Side-chain swaps in an antibody Fv against a carrier domain-containing protein

The target was a carrier domain-containing protein, with this sequence: MTALDMIREDLRTLLHDKGAQTGEINADTPLLNGPYDIDSLDLATLVVTLEEKTGLTPFANGFVLFHTAGELAALFGG

The starting Fv, numbered sequentially along each chain, was: VH: QVQLQQSGPELVRPGASVKISCKASGYDVEYYPINWVKQRPGQGLEWIGWIFISNGKTKYNEKFKGKATLTVDKSSSTAFMQLSSLTSEDSAVYFCATMILLPLEYWGQGTTVTVSS VL: DIVMTQAAFSNPVTLGTSASISCRSSKSIVNSFGLTLLYWYLQRPGQSPQLLIYRVSKRASGVPDRFSGSGSGTDFALRISRVEAEDVGVYYCGQLLDNRTTFGTGTKLELK

Modelled complex:
């Protein structure tokens, strides 16, 4: 399972749990300010969930900027 | 550098209202909520609620509904908290704090509100 | 309504020894992804609170490795090995389930 696949799965779960519209999520899909009702609280949950699943901590030395699902996936090994 | 700068101390009378501020800078301010936390002298921390600067969306601790009202001025990146019908129980230091990826990671310096008769 | 309970004081400690601070939640604080949303803060005298530990056991940036968190279910602990003078203050646990924060009552760490 790729990092992008994990992100798709987790984002769909987050959106479903809050009763928001879901749909296609690909590498170019913006996370904040994008087509889905994702706020920074949701994004924080996604990041820490990815850290737990992968064992990787790409933000250990501070925040690294990302905008799309693909950019986040790259921080976790693609 | 993330910075939360709070307004100065307030001395107010019982029954009045007060509005204190928290100006945020050094990050993408509009996307992350500002939290408010109360601490009475010698007491612990109580979470009041949060507000997003971008759209004014809020969530409140039920204990503070009717006491605290959170608002924003997006153009100045400033969050406000109004406390109404003040009593001595409202005398406290009030902190603002934000989260970027971690909850309540950055804190303002605190605003002391003193309600005296 | 989730209540976080701490003892008001730890046993006074000698510099260089260890301290342990307990926290109990009245309900589960595990989210739908299985993450336990338990956090630790230190408030030093005259200062704003500082985040130490997130998600039970992970240290925030810049926090020394002598701070460690543990626990499961509703019972959690913060351990401070090799206590230093700068560790004096009040330690709060906190939970963040459903984007609501509840702080524990705070535990004051004192030196002998």
């Amino acid at each position: 399972m790729t990092a992008l696949d994990m992100i798709r799965e987790d984002l769909r779960t987050l959106l479903h749990d809050k009763g928001a519209q879901t749909g296609e999520i690909n590498a170019d899909t913006p996370l904040l300010n994008g087509p889905y009702d994702i706020d920074s609280l949701d994004l924080a949950t996604l990041v820490v969930t990815l850290e737990e699943k992968t064992g990787l901590t790409p933000f250990a030395n501070g925040f690294v900027l990302f905008h799309t699902a693909g950019e986040l996936a790259a921080l976790f090994g693609g | 550098q993330v910075q939360l700068q709070q307004s100065g101390p307030e001395l107010v009378r019982p029954g009045a209202s007060v509005k204190i501020s928290c100006k945020a800078s050094g990050y993408d301010v509009e996307y992350y909520p500002i939290n408010w936390v109360k601490q009475r002298p010698g007491q612990g921390l109580e979470w009041i609620g949060w507000i997003f600067i971008s759209n004014g969306k809020t969530k409140y601790n039920e204990k503070f509904k009717g006491k605290a009202t959170l608002t924003v001025d997006k153009s100045s990146s400033t969050a406000f908290m109004q406390l109404s019908s003040l009593t001595s129980e409202d005398s406290a230091v009030y902190f603002c704090a934000t989260m970027i990826l971690l909850p309540l990671e950055y804190w303002g310096q605190g605003t002391t509100v003193t309600v005296s008769s | 309504d989730i209540v976080m309970t701490q003892a008001a004081f730890s046993n006074p400690v000698t510099l260089g020894t260890s301290a342990s601070i307990s926290c109990r939640s009245s309900k589960s604080i595990v989210n739908s992804f299985g993450l336990t949303l338990l956090y630790w803060y230190l408030q030093r005298p005259g200062q704003s609170p500082q985040l130490l530990i997130y998600r039970v056991s992970k240290r925030a940036s810049g926090v020394p490795d002598r701070f460690s968190g543990s626990g499961s279910g509703t019972d959690f602990a913060l351990r401070i090995s090799r206590v230093e003078a700068e560790d004096v203050g009040v330690y709060y646990c906190g939970q963040l389930l459903d984007n609501r924060t509840t702080f524990g009552t705070g535990t004051k760490l004192e030196l002998k």

All structures and outcomes here were predicted computationally, and none was tested by experiment.

The first candidate combined heavy-chain L101I with light-chain N99Y, and the predicted effect was binding neither stronger nor weaker than that of the starting design. Leu101, in CDR-H3, had rested against the target's Val47, Phe59 and Phe63. Isoleucine, equally hydrophobic, kept that patch and also reached Phe66. In CDR-L3, Tyr99 stayed against target Leu41, as the asparagine had, and added a hydrogen bond to Asp42. Elsewhere, light-chain Ser32 lost its hydrogen bond to target Asp17, which may have offset the gains. The starting design remained the current lead.

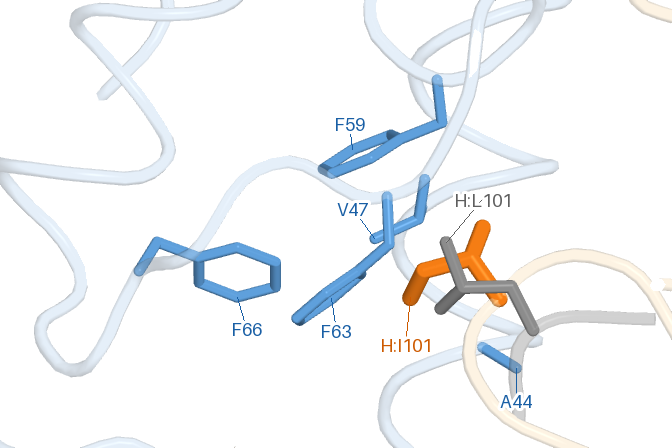
Heavy-chain L101I beside target Val47, Phe59, Phe63 and Phe66, with the old side chain in gray, the new one in orange and target residues in blue. These views use one predicted model apiece and draw its polar contacts as dashes; only those that persist from model to model count as bonds in the text.

Heavy-chain Y31L with light-chain S32R came out equivalent to the current lead in the prediction. In CDR-H1, leucine preserved the contact with target Leu32 and the backbone hydrogen bond to Ser40, but gave up the tyrosine's packing and hydrogen bond with Asn33. In CDR-L1, arginine turned the serine's hydrogen bond to target Asp17 into a salt bridge and lay against Thr13. A loss on one chain may have balanced a gain on the other, and neither swap was kept.

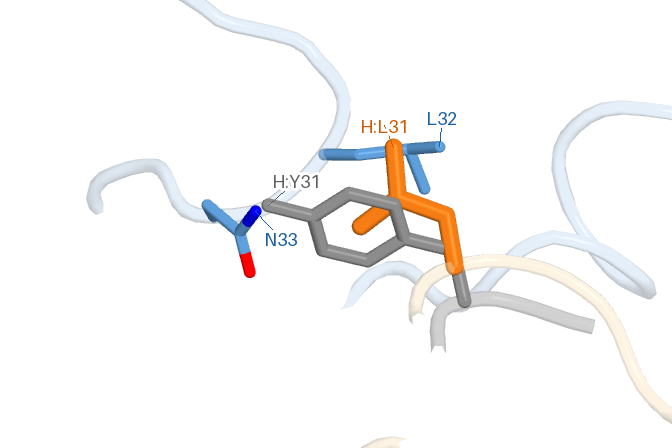
Heavy-chain Y31L with target Leu32 and Asn33.

After heavy-chain P33F and light-chain N31E, predicted binding was far worse than that of the current lead. The Fv could no longer be placed reliably on the target, so only the old contacts offered clues. Pro33 in CDR-H1 had sat against target Leu41, which heavy-chain Trp50, Phe52 and Met99 also surrounded, and a phenyl ring may have been too bulky there. Light-chain Asn31 had only grazed target Thr45, which offered no positive charge for a glutamate. Either swap could have been responsible.

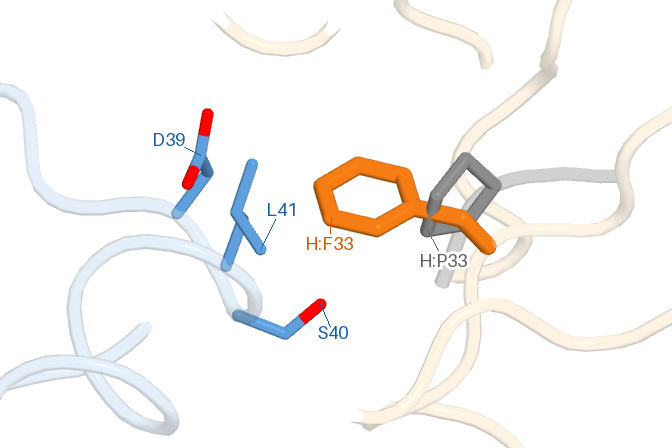
Heavy-chain P33F with target Asp39, Ser40 and Leu41.

The computed consequence of light-chain L35F and N99Q was preserved binding. Leu35 in CDR-L1 had lain against Thr49 and Glu52 on a target helix, and the larger phenylalanine extended this to Val48. Gln99 met target Leu41 just as the asparagine had. Both swaps conserved the character of the side chain, which probably explained how little changed, and the lead stayed as it was.

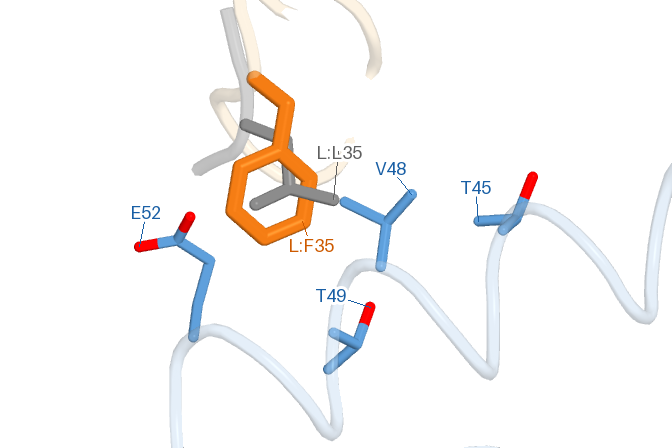
Light-chain L35F with target Thr45, Val48, Thr49 and Glu52.

The predicted effect of light-chain F33Y and N99G was much weaker binding. No trustworthy model of the complex emerged. Phe33 in CDR-L1 had nestled among the target's Asp10, Thr13, Leu14, Thr45 and Thr49, where an added hydroxyl might have lacked room or been costly to bury. Glycine at 99 removed a side chain that had touched target Leu41, and could also have loosened CDR-L3. The two explanations could not be separated.

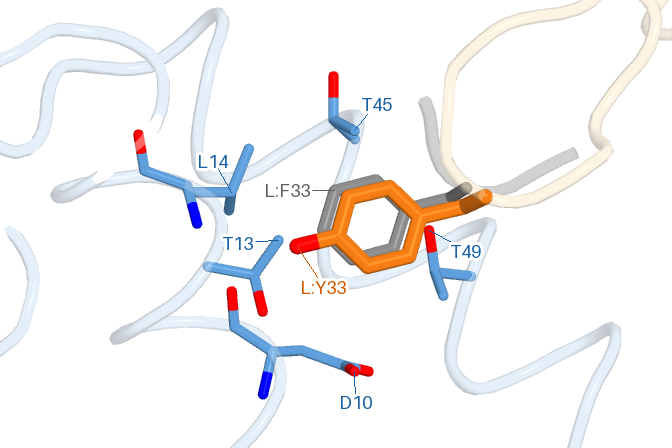
Light-chain F33Y, laid onto the earlier design's pose, with target Asp10, Thr13, Leu14, Thr45 and Thr49.

Heavy-chain D28E with L101Y was predicted to bind better than the current lead. Asp28 in CDR-H1 had made no consistent contact, while the longer glutamate just brushed target Leu65 and His67. Tyr101 held on to target Val47 and Phe59, gave up Phe63, and reached Glu51 with a hydrogen bond. A ring with a polar tip plausibly suited a hydrophobic patch edged by an acid, although its share of the gain was not isolated. This candidate became the lead.

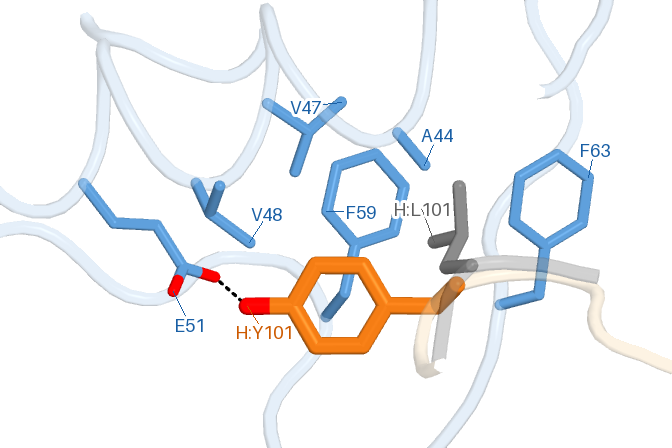
Heavy-chain L101Y with target Val47, Glu51, Phe59 and Phe63.

With heavy-chain Y32K and Y101Q, modelled binding fell far below that of the current lead. The binding mode became uncertain. Tyr32 had leaned on target Ser40, and Tyr101 had covered Val47 and Phe59 while bonding to Glu51. Both rings gave way to flexible polar chains. Glutamine could in principle still donate a hydrogen bond, but it would probably have been a poor cover for the hydrophobic patch.

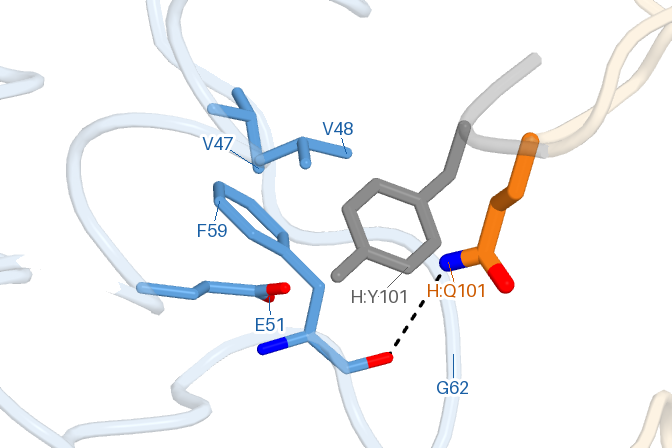
Heavy-chain Y101Q with target Val47, Val48, Glu51 and Phe59.

The expected consequence of heavy-chain P103R and light-chain R100I was strengthened binding. Neither position, in CDR-H3 and CDR-L3 respectively, touched the target consistently before or after, so direct contacts did not explain it. The interface around them shifted, however. Heavy-chain Leu102 settled against target Thr45 and Val48, and Glu28 against Phe63. Heavy-chain Tyr32, Phe52 and Met99 lost their packing with target Ser40, Asp39 and Leu41, respectively. Removing a proline may have let CDR-H3 reseat itself. Both swaps were carried forward.

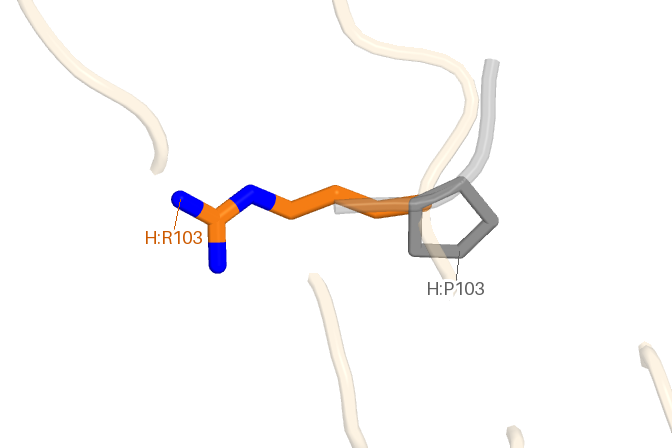
Heavy-chain P103R, with the old binder laid onto the new pose and no target residue near enough to draw.

Heavy-chain Y101L and L104F were predicted to make binding weaker. In the current lead, Tyr101 lay against target Ala44, Val47 and Phe59, no longer bonded to Glu51. Leucine kept these and added Leu43, Phe63 and Phe66, while Phe104 reached Phe59, Gly62 and Phe63 from a position previously out of contact. Heavy-chain Glu28 moved from target Phe63 to Leu65 and His67, hydrogen bonding to the latter. But heavy-chain Lys57 lost its salt bridge to target Asp39, and Leu102 came away from Thr45. The added hydrophobic contact seemed to come at the price of a shifted pose, and the candidate was dropped.

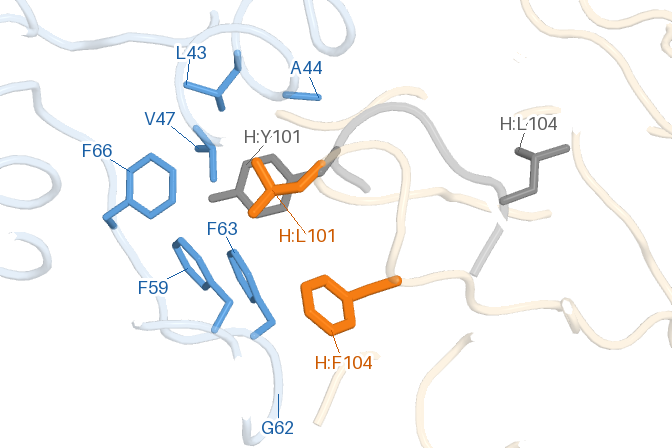
Heavy-chain Y101L and L104F, with the old binder laid onto the new pose, beside target Leu43, Val47, Phe59, Gly62, Phe63 and Phe66.

Heavy-chain Y101R with light-chain L35Y came out far worse than the current lead for predicted binding. No dependable arrangement of the complex was found. Arginine would have brought a charge to the nonpolar surface of target Ala44, Val47 and Phe59, a plausible cause given the earlier result with glutamine. Tyrosine would have had to fit where Leu35 met target Val48 and Glu52. Phenylalanine had been tolerated there, but that did not clear tyrosine of blame.

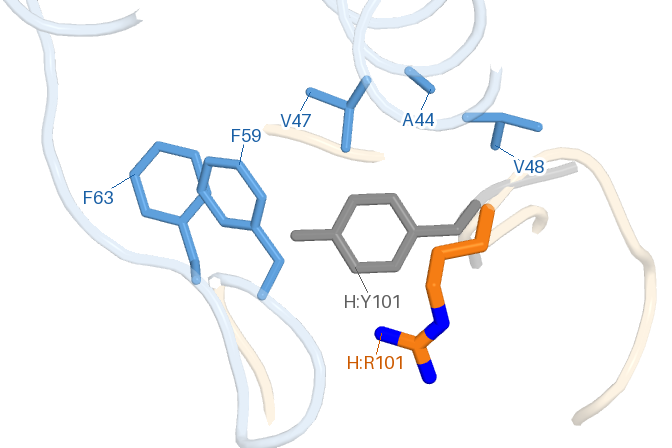
Heavy-chain Y101R with target Ala44, Val47, Val48, Phe59 and Phe63.

Binding after heavy-chain F52S and light-chain R55P was computed to be much poorer than that of the current lead. Phe52 in CDR-H2 had covered target Ser40 and Leu41. Arg55 in CDR-L2 had lain along target Val48 and formed a salt bridge with Glu52. Neither short replacement kept a lasting contact, so the Fv probably suffered from losing its hold on two separate parts of the target at once.

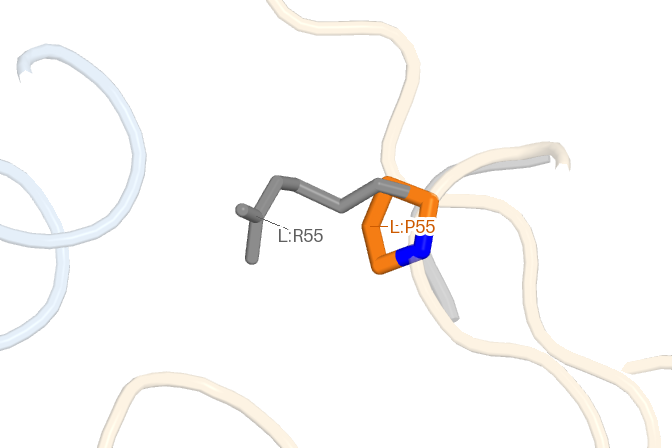
Light-chain R55P, with the old binder laid onto the new pose and no target residue near enough to draw.

The predicted consequence of heavy-chain S54Y and Y101L was stronger binding. Ser54 in CDR-H2 had not engaged the target, whereas tyrosine reached Leu32 and hydrogen bonded to the backbone of Ser40. Nearby, heavy-chain Phe52 regained target Asp39, though Lys57 came close to the like charge of target Lys18. Leu101 retained only Val47 of the tyrosine's partners. Since position 101 lost contacts, Tyr54 looked the likelier source of the gain. Both swaps entered the lead.

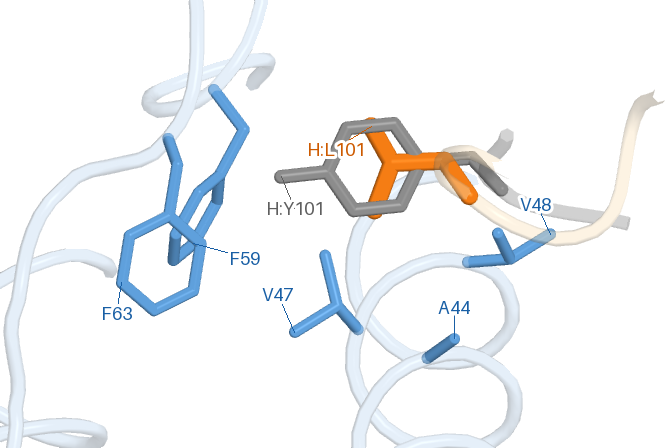
Heavy-chain Y101L with target Ala44, Val47, Val48, Phe59 and Phe63.

Heavy-chain I100Y and light-chain N99F were expected to strengthen binding. Ile100 in CDR-H3 had made no regular contact. Tyrosine lay against target Gly62 and Phe63 and hydrogen bonded to the backbone of Phe59, Gly62 and Phe63, a loop whose main-chain groups suited a polar-tipped ring. Phe99 gave target Leu41 a hydrophobic neighbor in place of an amide, and heavy-chain Tyr54 drew in against target Ser40. The new contacts pointed mainly to Tyr100, though it was not tested alone. This candidate became the current lead.

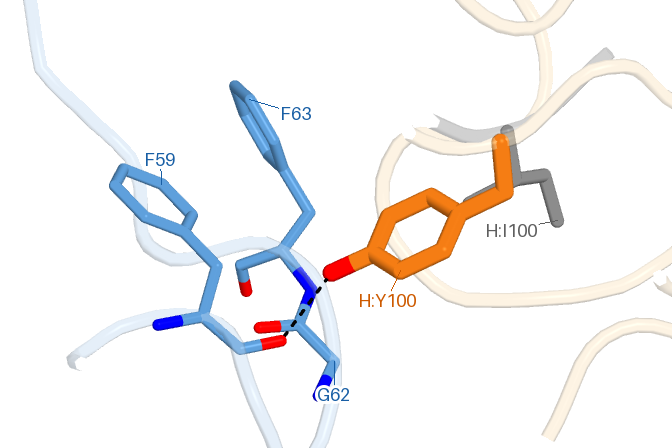
Heavy-chain I100Y with target Phe59, Gly62 and Phe63.

Set against the current lead, heavy-chain L104F with light-chain L35R was far worse in the prediction. Position 104 stayed out of steady contact, and Arg35 touched target Val48 and Glu52 as the leucine had, without forming a salt bridge. Heavy-chain Tyr27 and Leu101 picked up target Leu65 and Phe59, respectively, while Tyr54 lost its packing against Ser40. These modest changes did not account for so large a drop. One possibility was an unpaired charge at 35, close to light-chain Arg55 on the same stretch of target helix.

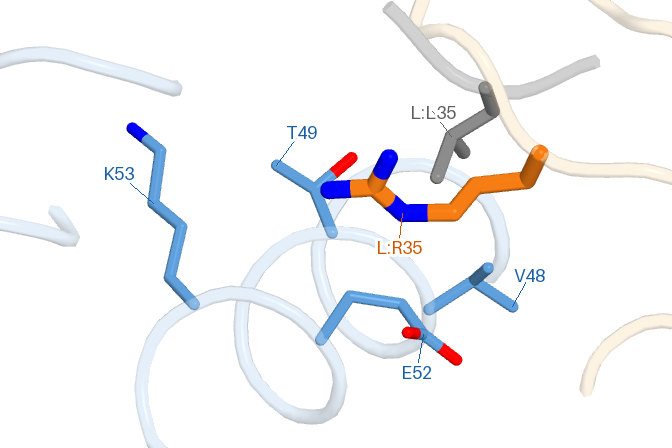
Light-chain L35R with target Val48, Thr49, Glu52 and Lys53.

After heavy-chain Y54L and M99V, modelled binding was worse than that of the current lead. Leucine lost the tyrosine's contacts with target Leu32 and Ser40, including the hydrogen bond to the target backbone. Position 99 in CDR-H3 only skimmed target Leu41 with either side chain. The loss therefore probably arose at 54, where hydrophobicity alone seemed no substitute for the tyrosine's reach and hydroxyl.

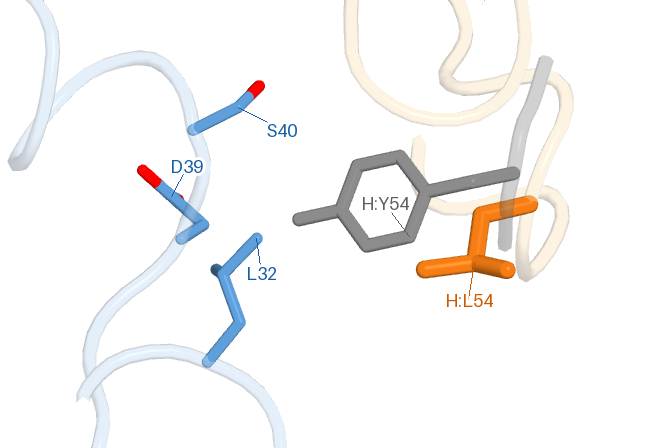
Heavy-chain Y54L with target Leu32, Asp39 and Ser40.

The computed consequence of light-chain L35R and T101Y was greatly weakened binding. Arg35 touched target Glu52 but lost the leucine's contact with Val48, and position 101 in CDR-L3 stayed clear of the target. Light-chain Arg55 gained a salt bridge to target Glu51, but heavy-chain Leu102 left Val48, and Tyr54 lost both its packing and its hydrogen bond with Ser40. The disturbance thus appeared to spread to the other chain.

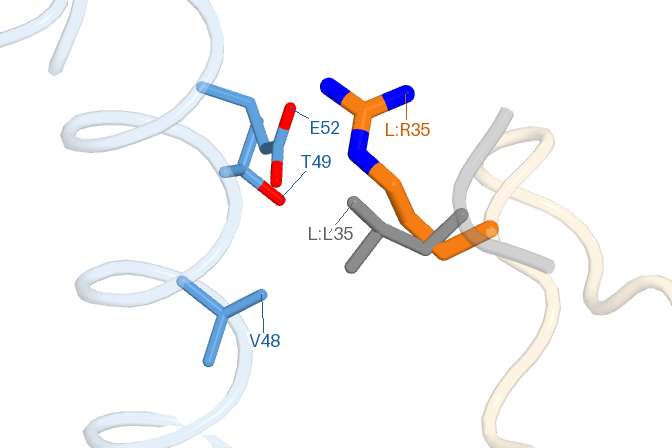
Light-chain L35R with target Val48, Thr49 and Glu52.

The predicted effect of heavy-chain Y54S and light-chain L35R was far weaker binding. Serine gave up the tyrosine's hold on target Leu32 and Ser40, and Arg35 lay against Val48 and Glu52, again without a salt bridge. Heavy-chain Tyr100 also lost contact with target Gly62 and its hydrogen bond to the Phe63 backbone. Arginine at 35 had now accompanied a large predicted loss with three different partner swaps, which made it a strong suspect, though it was never tried alone.

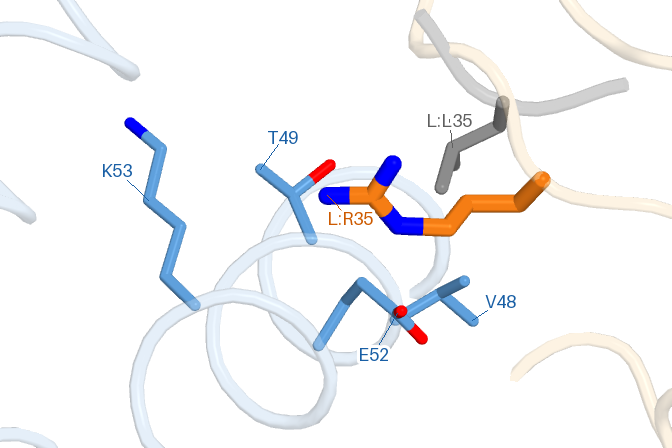
Light-chain L35R with target Val48, Thr49, Glu52 and Lys53.

The best design overall was the lead established by heavy-chain I100Y and light-chain N99F. It also carried heavy-chain D28E, S54Y and P103R and light-chain R100I, with heavy-chain 101 back at leucine. Its interface was modelled with confidence, and it was predicted to bind far better than the start.

Its sequence was: VH: QVQLQQSGPELVRPGASVKISCKASGYEVEYYPINWVKQRPGQGLEWIGWIFIYNGKTKYNEKFKGKATLTVDKSSSTAFMQLSSLTSEDSAVYFCATMYLLRLEYWGQGTTVTVSS VL: DIVMTQAAFSNPVTLGTSASISCRSSKSIVNSFGLTLLYWYLQRPGQSPQLLIYRVSKRASGVPDRFSGSGSGTDFALRISRVEAEDVGVYYCGQLLDFITTFGTGTKLELK

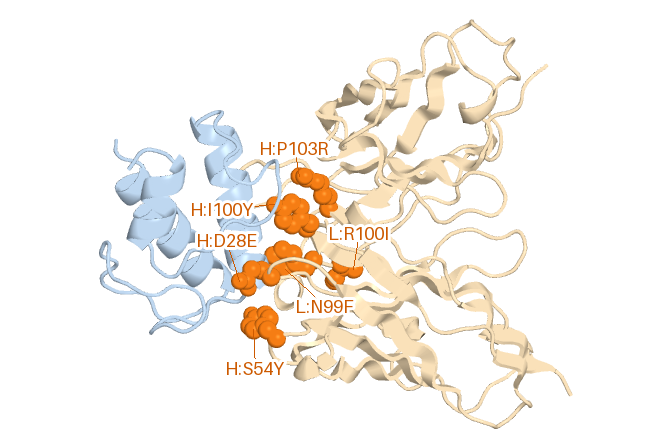
The final complex, with the target in pale blue, the binder in pale orange and side chains that differ from the start as orange spheres.

Taken together, the predictions favored a ring of nonpolar side chains around target Leu41, supplied by heavy-chain Pro33, Trp50 and Phe52 and light-chain Phe99, although that last position also tolerated amides and tyrosine. They favored tyrosines at heavy-chain 54 and 100, able both to pack and to hydrogen bond to the target backbone at Ser40 and from Phe59 to Phe63. The helical face from target Ala44 to Thr49 suited hydrophobic residues: leucine, isoleucine or tyrosine at heavy-chain 101, leucine at 102, phenylalanine at light-chain 33, and leucine or phenylalanine at light-chain 35. Positive charge fitted where it paired with an acid, as heavy-chain Lys57 did with target Asp39 and light-chain Arg55 and Lys58 did with Glu52.

Because the swaps came in pairs, the warnings were less certain for any single position. The predictions argued most consistently against arginine at light-chain 35, glutamine or arginine at heavy-chain 101, phenylalanine at heavy-chain 104 and loss of the tyrosine at heavy-chain 54. They also gave reason to avoid enlarging heavy-chain Pro33 or light-chain Phe33, or shortening heavy-chain Phe52 or light-chain Arg55. What they favored was new contact that left the hold on the rest of the target largely intact.